Student: The target is a bacterial DUF4258 domain-containing protein, or possibly one domain of it.

Its sequence: MYEDVLQRMRQCVRQYRLIIPRHARIEMRNDGIGQYDIEYAILTGRIVARQRDRISAEYKYRVKGAAYNGRPMEVVAKLIPTNETVIITVYLL

The starting binder, a nanobody: EVQLVESGGGLVQPGGSLRLSCAASGYTFSTLWMGWYRQAPGKGREFVAAILDSGGTFYADSVKGRFTISRDNSKNTVYLQMNSLRAEDTAVYYCAAVGDSPTSKLYWGQGTQVTVSS

Predicted complex (target, then binder):
């Protein structure tokens, strides 16, 4: 489901086109999540849901995957028109 | 909705082997991730091993080379082959799973006791 979006996100990972805003970096520190964990979760995971942002009307996608050490995690991300992937939130499950 | 049922725990001597099984039942959903955690008395629950629906495997450093995780997708079952068991492996072992639904929660089994003692 949403395979074309997932492949575009994976392309962003491979091309170093991830944007990780400050609030997401705070969440990463709290859970001990590094950027490589987010990348790995996107490269190995699946999109399980699409949600419409109530304010911007943009779609965000929930990716279920694994951190590099194998722990399950979720990444909520969106694609923006500049063909970059913005990380909205991350957490271990 | 989803139930995880572990089996295969027991008492073994150091150097022995056990094979744990965990079957997911209840409703038809795809498990994207299945894994094992363990909890020794007085300690927190720690990650042991995991397997993705794609076949990728992960192990905690403390069990690498001794434990092997596998799954049978036709039975929605994950296995943990535990070899060369040590006293420090004594714990309640919990099966856990993540499905393909939008929920963010891990599903947990009830646990099976593994005791490694002379």

Where does the nanobody sit?

Tutor: Mostly on the target's strands, where Arg46, Arg62, Lys64 and Glu74 lie alongside the nonpolar Ala66 and Pro72. Numbering is sequential along each chain, rather than by an antibody scheme. Every structure here is a prediction, and every outcome compares computed interfaces rather than measurements. Each trial makes substitutions in the best binder so far, the parent sequence.

Student: The first trial is Thr103Asp in CDR3, where the threonine's backbone hydrogen-bonds to target Lys64. What happens?

Tutor: Computed binding holds steady, so the parent sequence stays. Aspartate keeps the bond, which needs no particular side chain, and binder Phe58 picks up target Tyr68.

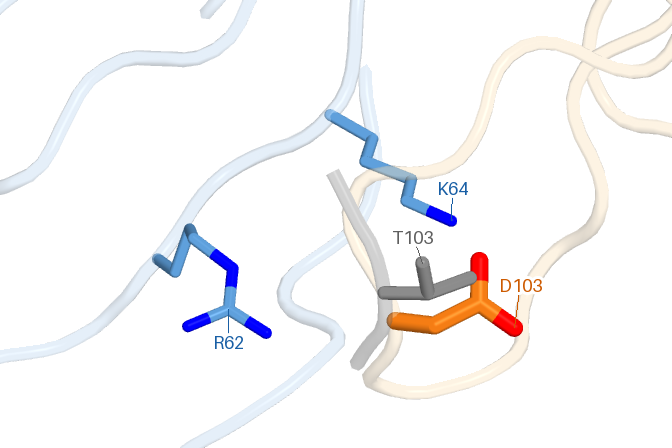
Thr103Asp near target Arg62 and Lys64, with the old side chain gray, the new one orange and target residues blue. The close-ups each come from a single predicted structure, whose polar contacts are dashed; the description keeps to bonds found in a majority of the models.

Student: Ser101 in CDR3 also bonds to target Lys64 through its backbone. What about Ser101Thr?

Tutor: Predicted affinity is about the same, and the substitution is set aside. The backbone bond persists. Binder Asp100 gains a salt bridge with target Arg46 while binder Ser104 loses its bond to target Tyr91, changes that may offset each other.

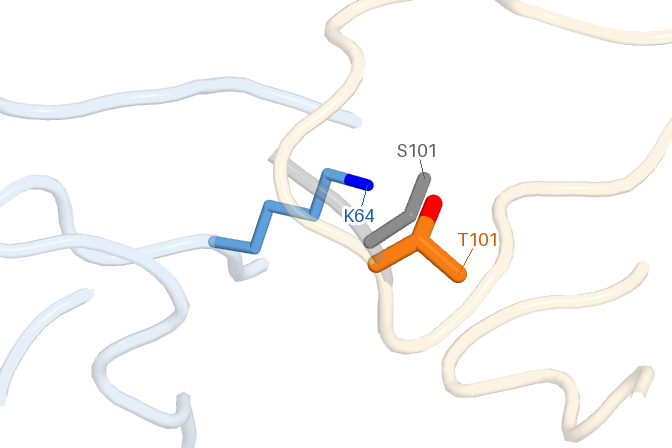
Ser101Thr beside target Lys64.

Student: Next come Asp53Ser, Phe58Ile and Leu106Arg. In CDR2, Asp53 forms a salt bridge with target Arg46, and Phe58 rests against target Tyr40, Ala66, Asn69 and Gly70. In CDR3, Leu106 touches target Pro72 and Leu93.

Tutor: This variant is predicted to bind far worse, with no reliable placement on the target. It gives up a charge pair, an aromatic ring and a hydrophobic contact together, so blame cannot be assigned.

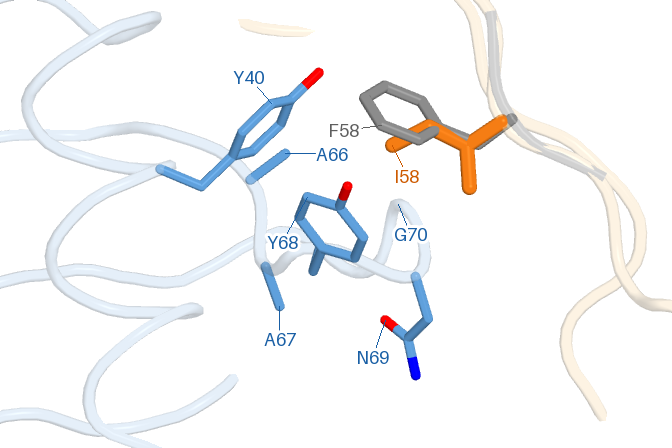
Phe58Ile on the parent pose, with target Tyr40, Ala66, Asn69 and Gly70.

Student: What about Ala50Arg with Thr103Arg? Ala50 in CDR2 grazes target Gly70, and Thr103 has its backbone bond to target Lys64.

Tutor: Computed binding drops sharply, and the arrangement becomes uncertain. Either arginine might be repelled by this basic surface, and position 50 may lack room.

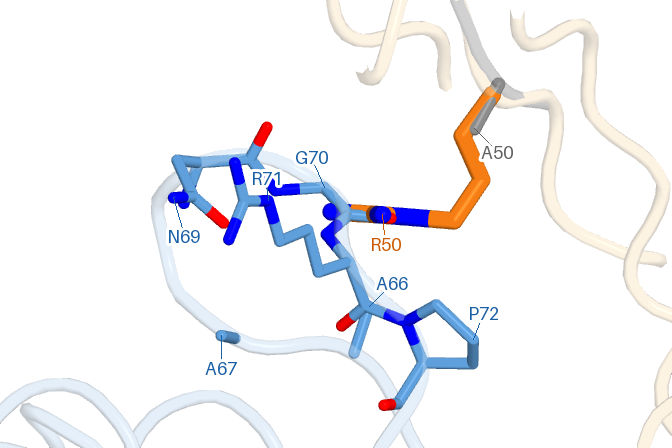
Ala50Arg on the parent pose, near target Gly70, Arg71 and Pro72.

Student: Suppose Ser101Thr and Thr103Asp, at the backbone contacts with target Lys64, join Asp53Val, at the salt bridge with target Arg46.

Tutor: Predicted affinity decreases steeply, leaving no dependable complex. The CDR3 substitutions are each tolerated alone, which makes Asp53Val the suspect, though this trial does not isolate it.

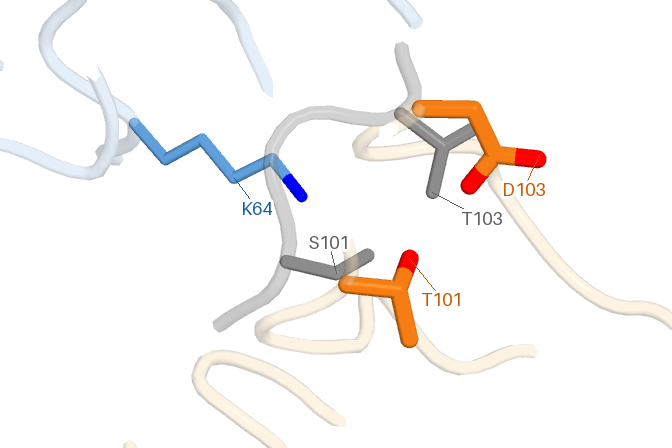
Ser101Thr and Thr103Asp on the parent pose, beside target Lys64.

Student: Gly99 is another CDR3 residue whose backbone bonds to target Lys64. How does Gly99Asp fare?

Tutor: It is predicted to bind much worse, and its position on the target is unresolved. A nearby lysine does not guarantee an acid a partner. The carboxylate may lose water without compensation, or disturb the loop.

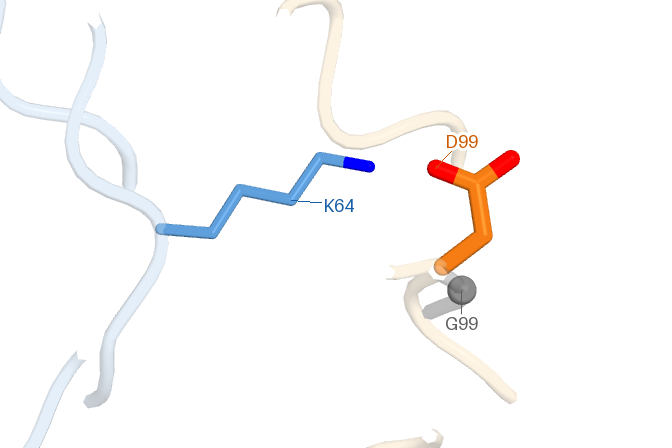
Gly99Asp on the parent pose, beside target Lys64.

Student: Now Ser101Thr and Thr103Asp, again at the target Lys64 contacts, come with Gly56Ile. Gly56 in CDR2 has no consistent contact.

Tutor: Computed binding goes up, and all three enter the parent sequence. The backbone bonds remain, and Ile56 now lies against Thr44 in a target helix. That added nonpolar contact is a plausible cause, but Gly56Ile is not tested alone.

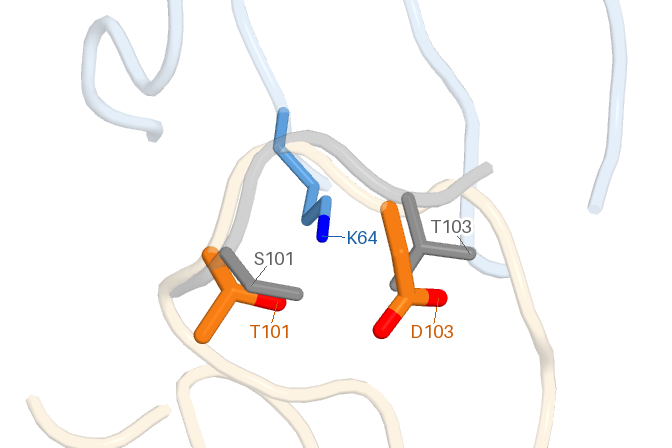
Ser101Thr and Thr103Asp beside target Lys64.

Student: What does Asp53Val do by itself, replacing the partner of target Arg46?

Tutor: Predicted affinity decreases greatly, and no convincing pose emerges. Valine cannot pair with arginine's positive charge, so the salt bridge appears to be an anchor. This could also account for the earlier losses involving position 53.

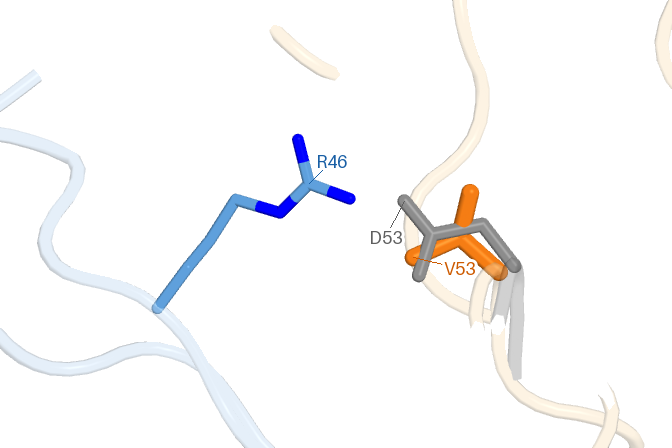
Asp53Val on the parent pose, facing target Arg46.

Student: Then Phe58Ile with Asp103Tyr. Phe58 covers target Tyr40, Ala66, Asn69 and Gly70, while Asp103's backbone bonds to target Lys64.

Tutor: The pair is predicted to bind far worse, without a trustworthy placement. Branched isoleucine may cover that patch less well than a flat ring, or tyrosine may crowd CDR3. Both variants containing Phe58Ile fare badly, but each carries other changes.

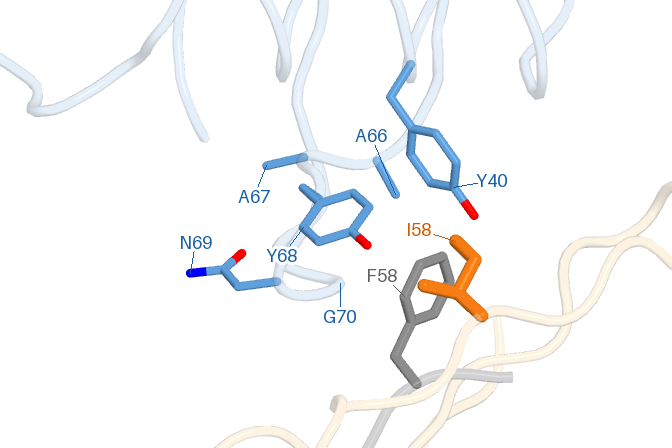
Phe58Ile near target Tyr40, Ala66, Asn69 and Gly70.

Student: Lys105 in CDR3 makes no lasting target contact. What does Lys105Arg do?

Tutor: Computed binding is essentially unchanged, so lysine stays. Arginine finds no steady partner either, and exchanging positive residues away from the interface probably alters little.

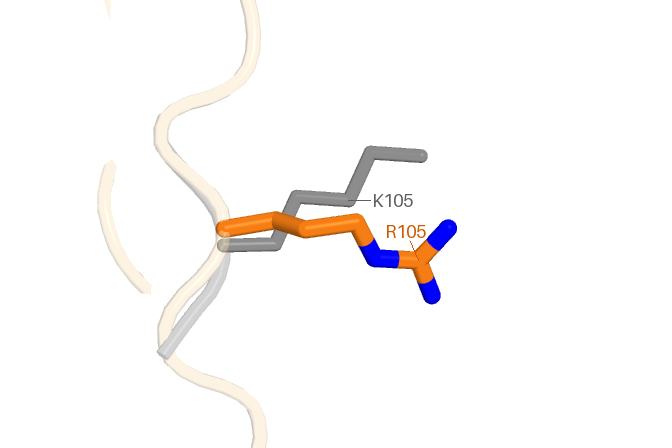
Lys105Arg, with no target residue close enough to draw.

Student: In CDR1, Leu32 lies against target Arg46 and Lys64. What about Leu32Asp?

Tutor: Predicted affinity falls a long way, and the pose is no longer clear. Arginine and lysine have long hydrocarbon stems beneath their charged tips. Leucine probably covers those stems, which a short, charged aspartate would do poorly.

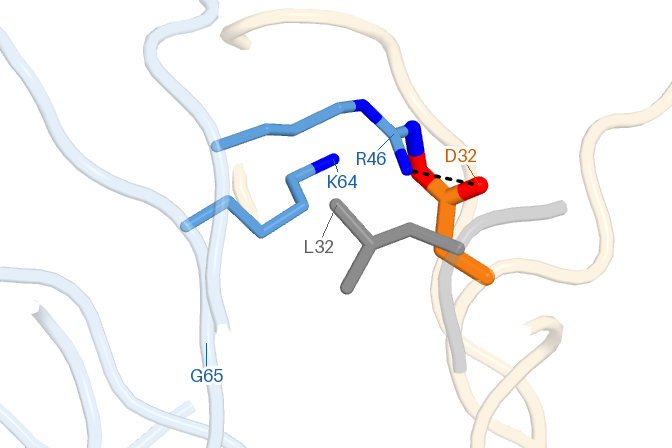
Leu32Asp near target Arg46, Lys64 and Gly65.

Student: Asp100 in CDR3 has a salt bridge with target Arg46 in the current parent sequence. How does Asp100Trp fare?

Tutor: It is predicted to bind better and is carried forward. Tryptophan lies against Arg46, and its broad ring may suit the arginine's stem and flat tip. With binder Asp53 already supplying a countercharge, covering Arg46 seems more useful than offering another acid.

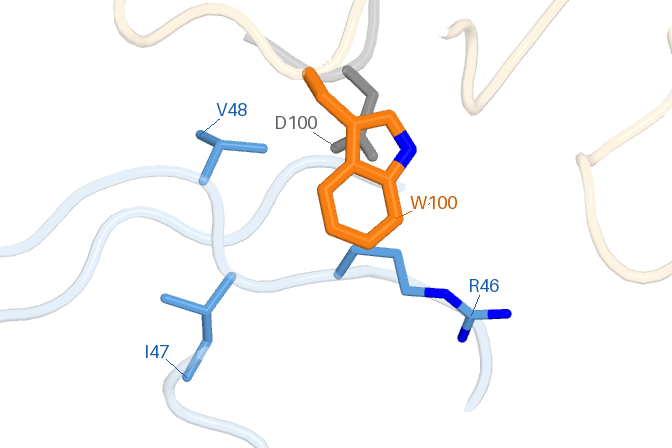
Asp100Trp near target Arg46, Ile47 and Val48.

Student: Next are Pro102Ala and Ser104Asn in CDR3. Pro102's backbone bonds to target Arg62, while Ser104 hydrogen-bonds to target Glu74 and Tyr91 and rests on the latter.

Tutor: Predicted affinity stays about level, and neither is kept. Alanine preserves the backbone bond. Asparagine retains Tyr91 and trades Glu74 for Arg62, apparently an even exchange, while binder Leu106 gains contact with target Leu93.

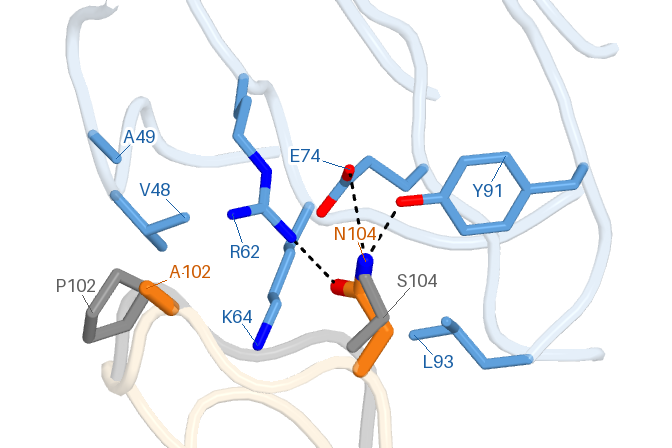
Pro102Ala and Ser104Asn near target Arg62, Glu74 and Tyr91.

Student: And Gly99Trp with Trp100Ile? Gly99 has its backbone bond to target Lys64, and Trp100 leans on target Arg46.

Tutor: Computed binding goes up, and both join the parent sequence. Trp99 keeps the bond, while Ile100 only brushes target Arg46 and Val48. Binder Phe58 gains target Tyr68 and binder Leu106 gains target Leu93, but framework Tyr37 and Phe47 lose contacts with target Arg71.

These shifts do not clearly explain the gain, and neither substitution can take sole credit. Since tryptophan fits at 99, aspartate's earlier trouble there probably involves charge more than size.

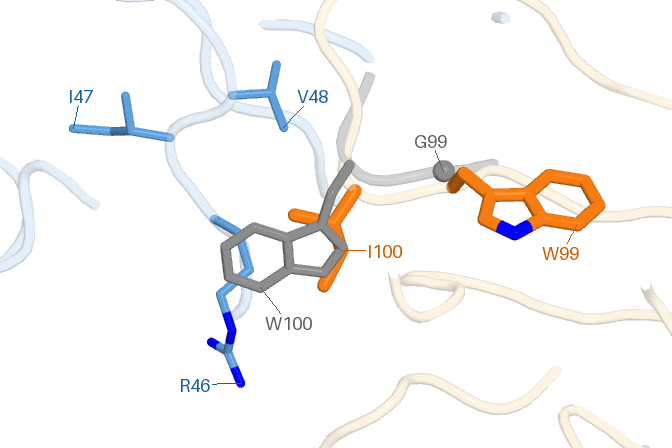
Gly99Trp and Trp100Ile, with target Arg46, Ile47 and Val48.

Student: Thr101 still bonds through its backbone to target Lys64. What about Thr101Ala?

Tutor: Predicted affinity increases, so alanine is adopted. The backbone bond survives, binder Tyr37 again hydrogen-bonds to target Arg71, and both Tyr37 and binder Phe47 press against that arginine. The hydroxyl shared by serine and threonine seems dispensable, and removing it may let the nanobody settle differently.

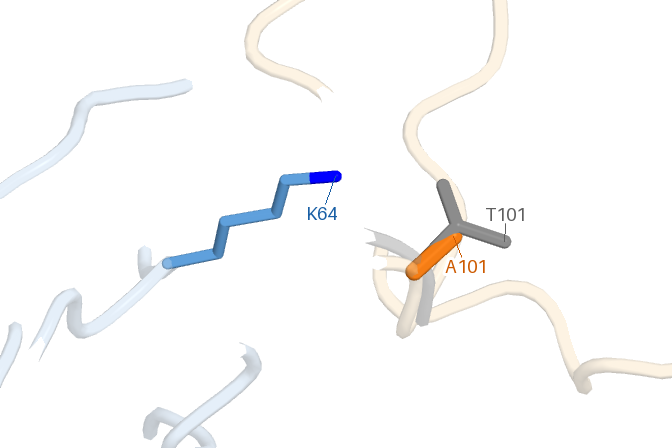
Thr101Ala beside target Lys64.

Student: Back in CDR2, what about Ala50Leu with Ile56Val? Ala50 just reaches target Gly70, and Ile56 touches target Thr44.

Tutor: Computed binding goes down heavily, with no well-defined complex. Leucine may be too large at 50, as arginine may be, or valine may give up useful contact at 56. The trial cannot separate these possibilities.

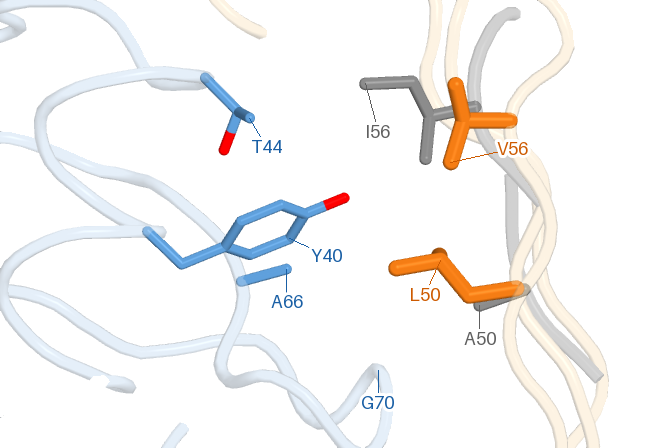
Ala50Leu and Ile56Val near target Tyr40, Thr44, Ala66 and Gly70.

Student: Leu106 sits against target Pro72 and Leu93. How does Leu106Tyr do?

Tutor: It is predicted to bind much worse, and its placement is doubtful. This nonpolar patch seems to suit leucine's shape, whereas tyrosine is longer, more rigid and polar at the tip. The earlier arginine could be a similar mismatch.

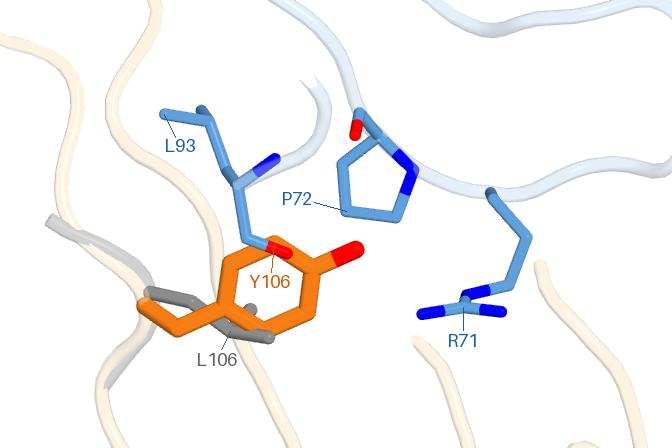
Leu106Tyr on the parent pose, near target Arg71, Pro72 and Leu93.

Student: What about Asp53Tyr, at the salt bridge with target Arg46?

Tutor: There is a large decrease in predicted affinity, and no stable placement. Aromatic rings can lie against arginine, but tyrosine does not stand in for the acid here. Serine, valine and tyrosine all lack the negative charge, the likely common thread.

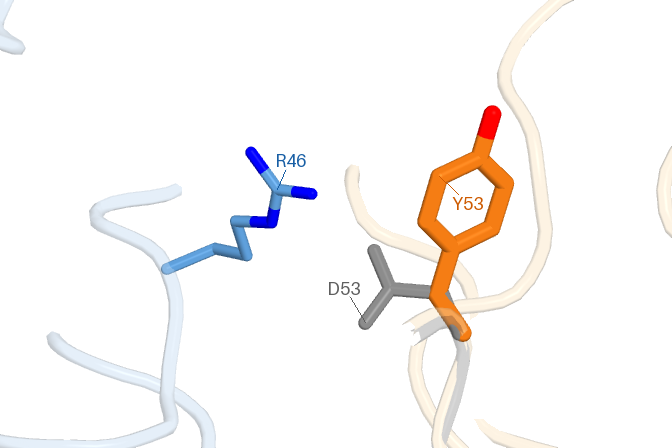
Asp53Tyr on the parent pose, facing target Arg46.

Student: Ser104 now hydrogen-bonds to target Arg62, Glu74 and Tyr91. What does Ser104Leu do?

Tutor: Computed binding goes down a great deal, and the pose becomes unreliable. Leucine's side chain cannot form hydrogen bonds, so it probably leaves those polar groups unsatisfied. Asparagine, tolerated earlier, can form them.

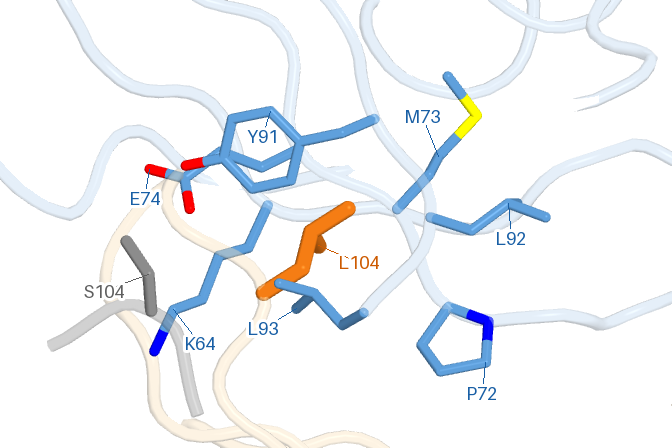
Ser104Leu on the parent pose, near target Lys64, Glu74 and Tyr91.

Student: Which design is best overall?

Tutor: The parent sequence carrying Gly56Ile, Gly99Trp, Asp100Ile, Ser101Ala and Thr103Asp. It is predicted to bind far better than the start, with a confidently modelled interface in which Asp103 also forms a salt bridge with target Lys64.

Its sequence: EVQLVESGGGLVQPGGSLRLSCAASGYTFSTLWMGWYRQAPGKGREFVAAILDSGITFYADSVKGRFTISRDNSKNTVYLQMNSLRAEDTAVYYCAAVWIAPDSKLYWGQGTQVTVSS

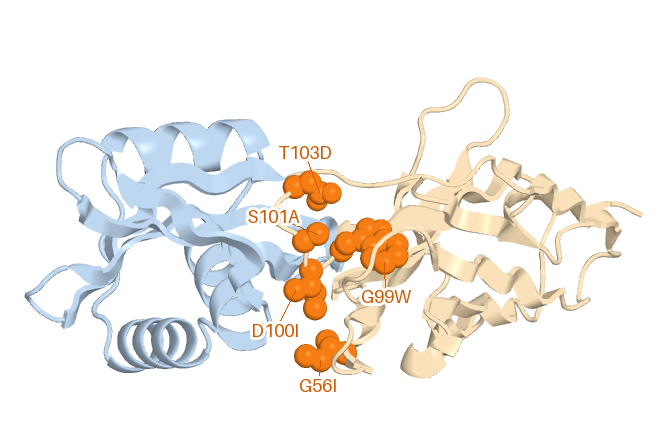
The final complex, with the target pale blue, the binder pale orange and side chains that differ from the start as orange spheres.

Student: So what does this target want from a binder?

Tutor: The predictions favor an acid at binder position 53 for target Arg46, leucine at 32 against target Lys64, and leucine at 106 on target Pro72 and Leu93. Position 104 suits a small hydrogen-bonding side chain near target Arg62, Glu74 and Tyr91.

CDR3 holds target Arg62 and Lys64 largely through its backbone, so its side chains have some freedom. Alanine is favored at 101, and tryptophan at 99 together with isoleucine at 100. Phe58 and Ile56 look worth keeping for the patch around target Tyr40, Thr44 and Ala66, though neither is tested alone. Binder Trp33, Tyr37 and Phe47, never varied, cover target Gly70 to Pro72.

The predictions argue against removing the charge at 53, aspartate at 32 or 99, leucine at 104 and tyrosine at 106. Less certainly, they also discourage enlarging Ala50.